Student: Which surface of FlbT, a flagellar biosynthesis repressor from Rhodospirillales, does this minibinder cover?

Target: MPLRLKLKPQEKIVIGNTVIENGSKSATFLIHSKSIILREKDIMQEEQANSPAKRIYYVSLLMYLSGSPEESKVHHPAFRELTRQFQEACPTPRAIELISIIGTRIFNEDFYGALKSARSLIEYEEKVLSEATKG

Starting binder: DEETRRRARRLIRRARRTYRRFLRLRRRAAKKGGDGDDERVLRLIFLFFREYFEALRILFKLLA

Computed backbone of the complex, before any changes:
Amino acid sequence: MPLRLKLKPQEKIVIGNTVIENGSKSATFLIHSKSIILREKDIMQEEQANSPAKRIYYVSLLMYLSGSPEESKVHHPAFRELTRQFQEACPTPRAIELISIIGTRIFNEDFYGALKSARSLIEYEEKVLSEATKG
Amino acid sequence: DEETRRRARRLIRRARRTYRRFLRLRRRAAKKGGDGDDERVLRLIFLFFREYFEALRILFKLLA
Repeated sequence: MPLRLKLKPQEKIVIGNTVIENGSKSATFLIHSKSIILREKDIMQEEQANSPAKRIYYVSLLMYLSGSPEESKVHHPAFRELTRQFQEACPTPRAIELISIIGTRIFNEDFYGALKSARSLIEYEEKVLSEATKG
Repeated sequence: DEETRRRARRLIRRARRTYRRFLRLRRRAAKKGGDGDDERVLRLIFLFFREYFEALRILFKLLA
């Protein structure tokens, strides 16, 4: 099944190695080939990855942008260590579930799905961090 | 309590400073090709995680 891709006016998107910027009107495309696709909002700069959950997201992003399984596997040790430490710090069913889902998606080479799940871990982390400012 | 929250906030601020030092040193090391800085870069990223995960552990106990 081709991927249906709708772009908002002026929206930037990465397809493979190419950045496309849409014009003044909404447009819809059918992508018949398997390609890396990232919306601008999915891109995280390393400077932004300044928390453990954001670092997990960033490492997963590097795996997604890798050109081969061999290049992707370079990041597996960092991913395993980060997720191990996160579970030790926050040993809750929610955190364990999210980390398991991210790991399973990476194992299945569903890197975009892993990014979505890692976004959920960032939201969980933000909830824990909100305790620092209560009161 | 409030003292516990203040401690967590201090750890997070310290961890964020450590992260910025990590980024600066890693980028410098990459440009010079020196391998002496690799050990320092590793120590900084590990210190960042240690500081931040301690803060998360503290805050998690407030939720429990």

Tutor: Its two helices cover target stretches E46 to R55, L82 to T92 and Y124 to K134, a largely nonpolar patch with charged edges. All structures and binding changes here are computed, not measured.

Student: Binder E54, in the second helix, has no steady target contact. Would E54A give a firmer hold?

Tutor: Yes, the predicted hold is firmer, and this becomes the parent sequence. Alanine makes no contact either, though binder L62 now touches target E131. Alanine may stabilize the helix, but the contacts leave the gain largely unexplained.

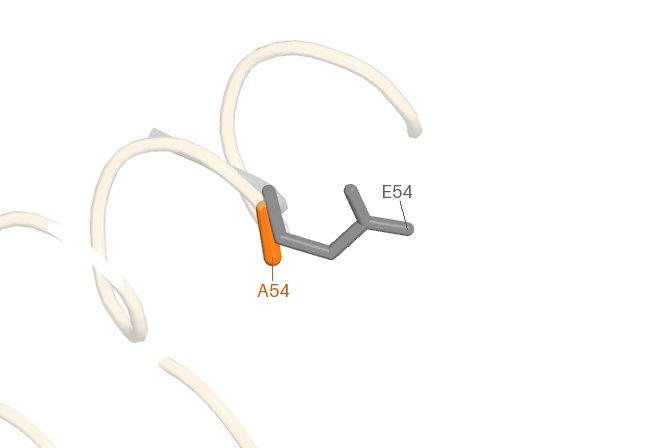
E54A, with no target residue close enough to draw; close-ups show old side chains gray, new ones orange and target residues blue. Dashes in these pictures mark polar contacts in a single prediction; a bond that most other predictions lack is treated as absent in the text.

Student: The binder's last residue, A64, also lacks steady contact. Do we lose affinity with A64Q?

Tutor: No, predicted affinity is about the same. Glutamine finds no partner, so the parent sequence stays.

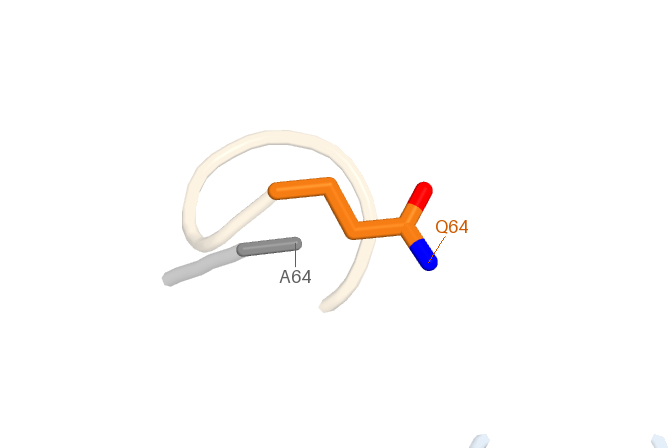
A64Q, with no target residue near enough to draw.

Student: Binder Y19, in the first helix, hydrogen-bonds to target R55 and the E46 and A49 backbone, and touches E47, A49 and N50. Binder L62 touches target E131. Would Y19I with L62F be preferred?

Tutor: No, the parent sequence is predicted to bind far better. The variant has no reliable docking arrangement. Isoleucine lacks tyrosine's ring and hydroxyl, but neither swap can be blamed alone.

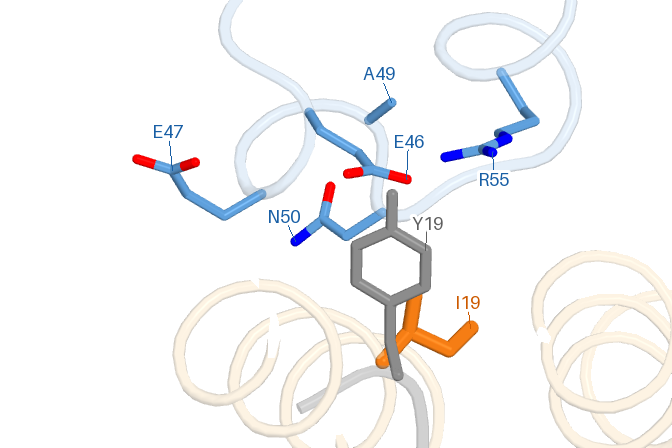
Y19I with target E46, E47, A49, N50 and R55.

Student: Binder R9 rests against target A132 and hydrogen-bonds to its backbone. Does R9Q improve or spoil binding?

Tutor: It spoils predicted binding badly. Glutamine keeps both interactions, while binder F60 loses target C90, which hardly explains so large a drop. Perhaps positive charge matters near the target's acidic E131.

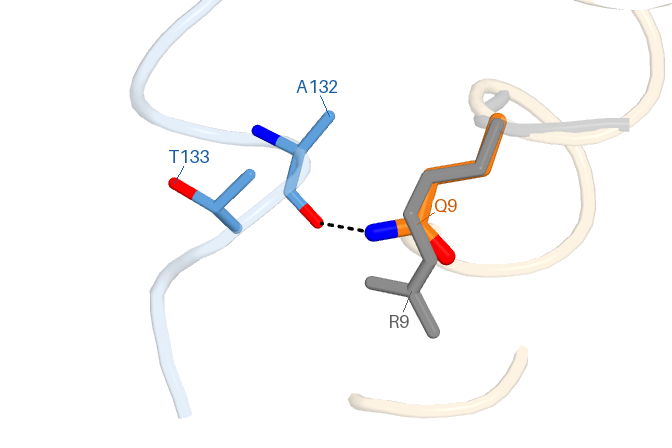
R9Q with target A132 and T133.

Student: Would R9F, at that same A132 contact, hold more firmly?

Tutor: No, less firmly in the prediction, though the drop is smaller. The ring touches A132 without the hydrogen bond, and binder R5 loses its salt bridge and hydrogen bond to target E131. Both replacements remove a positive charge, a possible common cause.

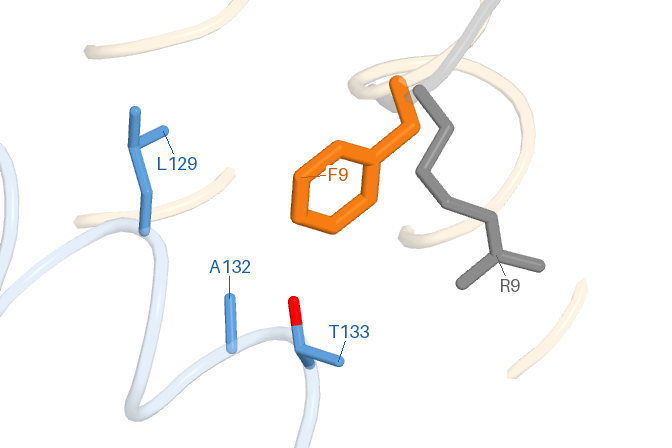
R9F with target L129, A132 and T133.

Student: Binder Y19 has its hydrogen bonds, and L56 touches target P52 and L129. Do we lose affinity with Y19W plus L56F?

Tutor: No, predicted affinity holds, and the parent sequence stays. Tryptophan touches target E47, A49 and N50 without hydrogen bonds. Phenylalanine leaves target P52 but reaches F86, E125 and V128 alongside L129. Extra packing may offset the lost bonds.

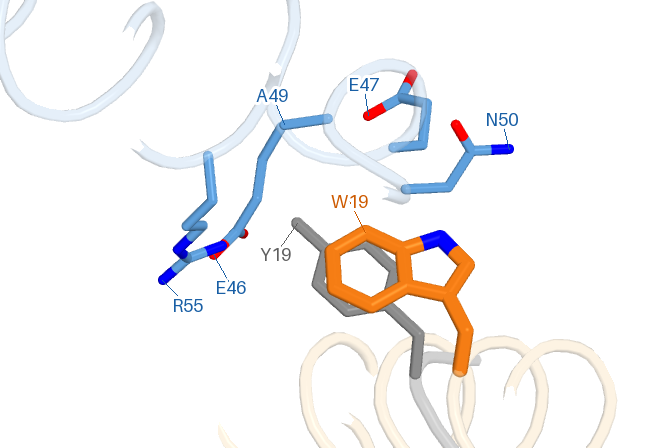
Y19W with target E46, E47, A49, N50 and R55.

Student: Binder L23 lies against target E46 and E47, and F53 against P52, Q85, F86 and A89. Would L23R with F53Q be preferred?

Tutor: No, the parent sequence is far ahead in predicted binding. No dependable bound structure emerges. Polar glutamine plausibly suits that mostly nonpolar hollow poorly, but L23R could contribute too.

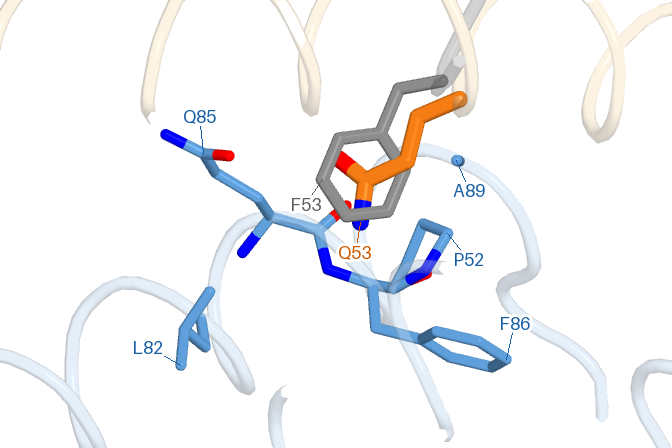
F53Q with target P52, L82, Q85, F86 and A89.

Student: Binder L59 nestles among target V128, L129, E131 and A132. Does L59H help or harm?

Tutor: It greatly harms predicted binding. Histidine loses target L129, binder R5 loses its E131 salt bridge, and binder R9 shifts its hydrogen bond from target A132 to T133. A polar ring probably fits this spot badly.

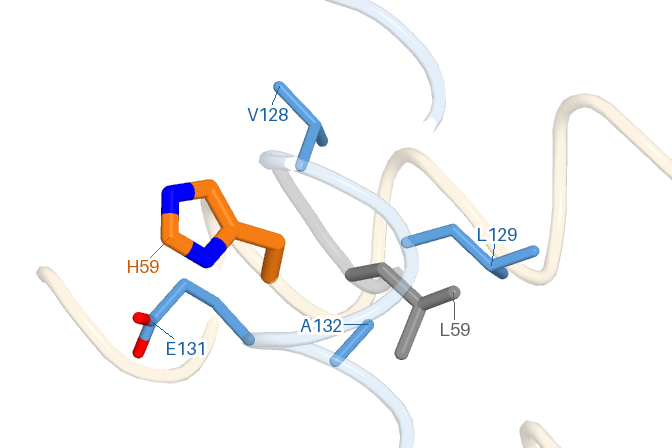
L59H with target V128, L129, E131 and A132.

Student: Binder R26 forms a salt bridge with target E46. Would R26K tighten the hold?

Tutor: Yes, the modelled hold is firmer, so R26K joins the parent sequence. Lysine keeps the bridge and also packs against E46, while binder Y19 adds packing against target R55. The slimmer side chain may fit this edge better.

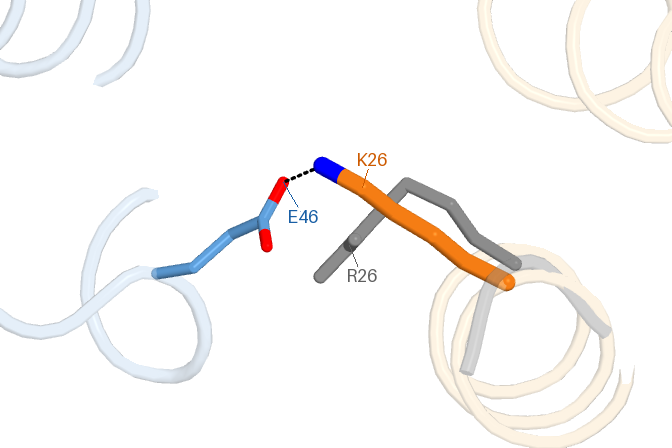
R26K with target E46.

Student: Binder L63, just past the second helix, touches target E131. Does L63M cost affinity?

Tutor: No, predicted affinity is kept. Methionine also reaches target K127 and V128, but binder F53 loses target A89. These changes may cancel, and leucine stays.

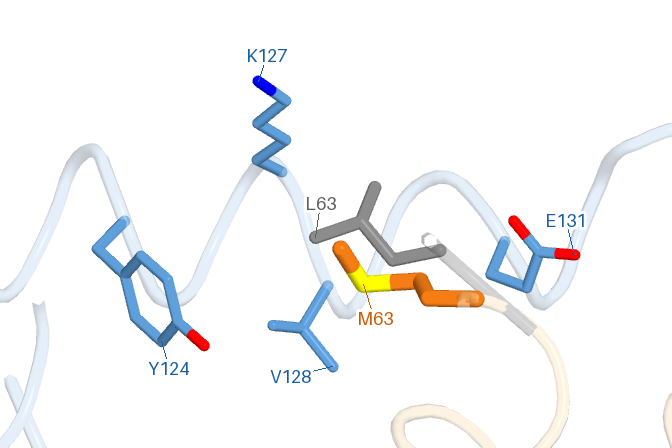
L63M with target Y124, K127, V128 and E131.

Student: Back at binder L59, among target V128, L129, E131 and A132, would L59I be preferred?

Tutor: No, the parent sequence is predicted to bind better. Isoleucine loses E131, binder R5 loses its salt bridge there, and binder F60 loses target C90. With histidine also worse, the site seems to need leucine's shape as well as its nonpolar character.

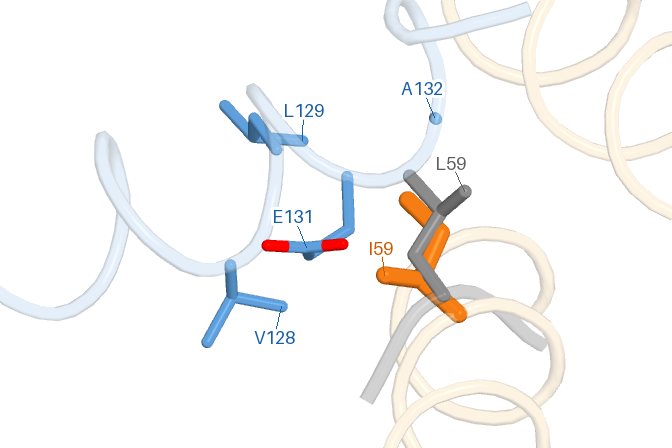
L59I with target V128, L129, E131 and A132.

Student: Binder K26 pairs with target E46, and F49 touches target R55 and L82. Does K26R with F49G improve or spoil binding?

Tutor: It spoils predicted binding. Arginine keeps the salt bridge but sits near the target's positive R55. Glycine makes no steady contact and can loosen a helix. Arginine already trailed lysine here, so glycine's share is uncertain.

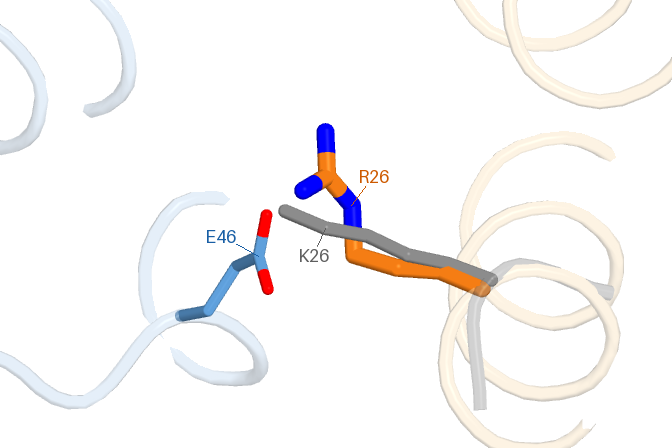
K26R with target E46.

Student: Binder F49 touches target R55 and L82, and L56 touches P52 and L129. Would F49L with L56I hold more firmly?

Tutor: Yes, more firmly as modelled, and both enter the parent sequence. Binder L49 touches target P52 and L82, while I56 touches P52, A89 and C90. Binder I45 picks up target R55, and L63 reaches K127. The pair may fit more snugly around P52, though their contributions can't be separated.

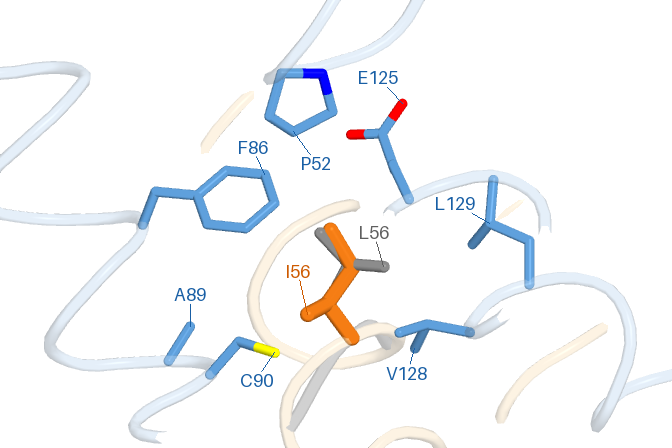
L56I with target P52, F86, A89, C90, E125, V128 and L129.

Student: Binder F53 sits against target P52, Q85, F86 and A89. Do we lose affinity with F53I?

Tutor: Yes, predicted affinity falls sharply. Isoleucine keeps only P52 and Q85, and neighboring contacts rearrange. It probably cannot fill the space the ring occupies, which is also consistent with the variant containing F53Q.

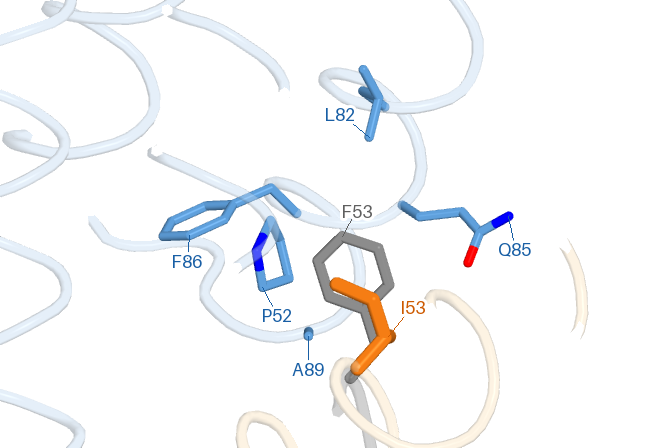
F53I with target P52, L82, Q85, F86 and A89.

Student: Binder L62 touches only target E131. Would L62Y be preferred?

Tutor: No, neither is predicted to bind better, so leucine stays. Tyrosine makes the same contact, suggesting room to spare at this edge.

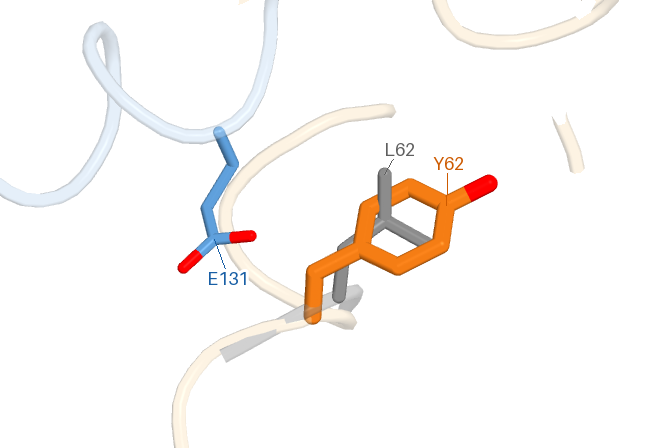
L62Y with target E131.

Student: Binder Y19 hydrogen-bonds to target E46, A49 and R55, and touches A49, N50 and R55. Does Y19F improve or spoil binding?

Tutor: It seems to do neither in the prediction, and tyrosine stays. Phenylalanine touches target E47, A49 and N50 without hydrogen bonds, while binder F48 picks up target R55. Together with the tryptophan variant, this suggests the ring matters more than the hydroxyl.

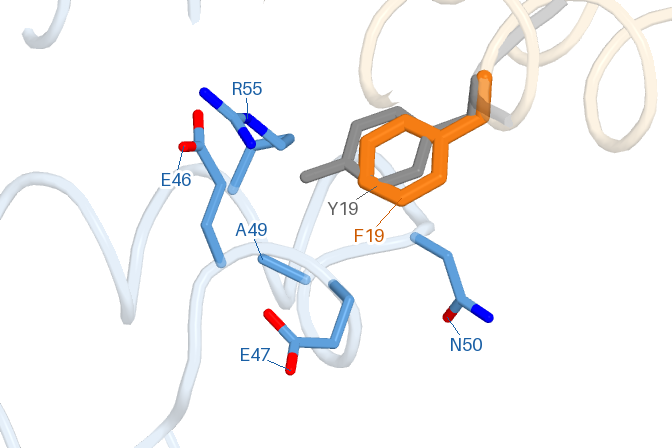
Y19F with target E46, E47, A49, N50 and R55.

Student: Which design comes out best overall?

Tutor: The one carrying E54A, R26K, F49L and L56I. It is predicted to bind far better than the start, with a confidently modelled interface.

Final binder: DEETRRRARRLIRRARRTYRRFLRLKRRAAKKGGDGDDERVLRLIFLFLREYFAAIRILFKLLA

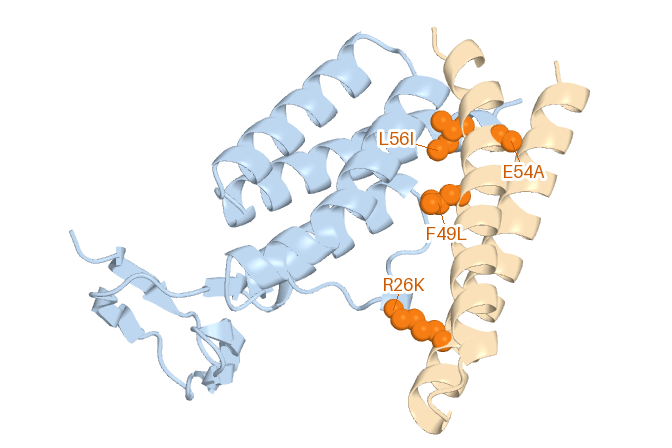
The final complex, with the target pale blue, the binder pale orange and side chains that differ from the start as orange spheres.

Student: So what does this target want from a binder?

Tutor: The predictions favor a nonpolar second helix, with phenylalanine at binder 53 against target P52, F86 and A89, and leucine at 59 against target V128 and L129. Leucine at binder 49 and isoleucine at 56 work as a pair around target P52. Binder F48, Y52 and F60 also line the interface, though no swap tests them.

On the first helix, they favor arginine at 9 by target A132, lysine at 26 by target E46, and apparently an aromatic ring at 19. Alanine beats glutamate at binder 54, while 62 to 64 tolerate the single swaps tried.

They argue against replacing the ring at binder 53, putting polar or beta-branched residues at 59, or removing the charge at 9. Losing binder R5's salt bridge to target E131 repeatedly accompanies weaker predicted binding, so it looks worth preserving.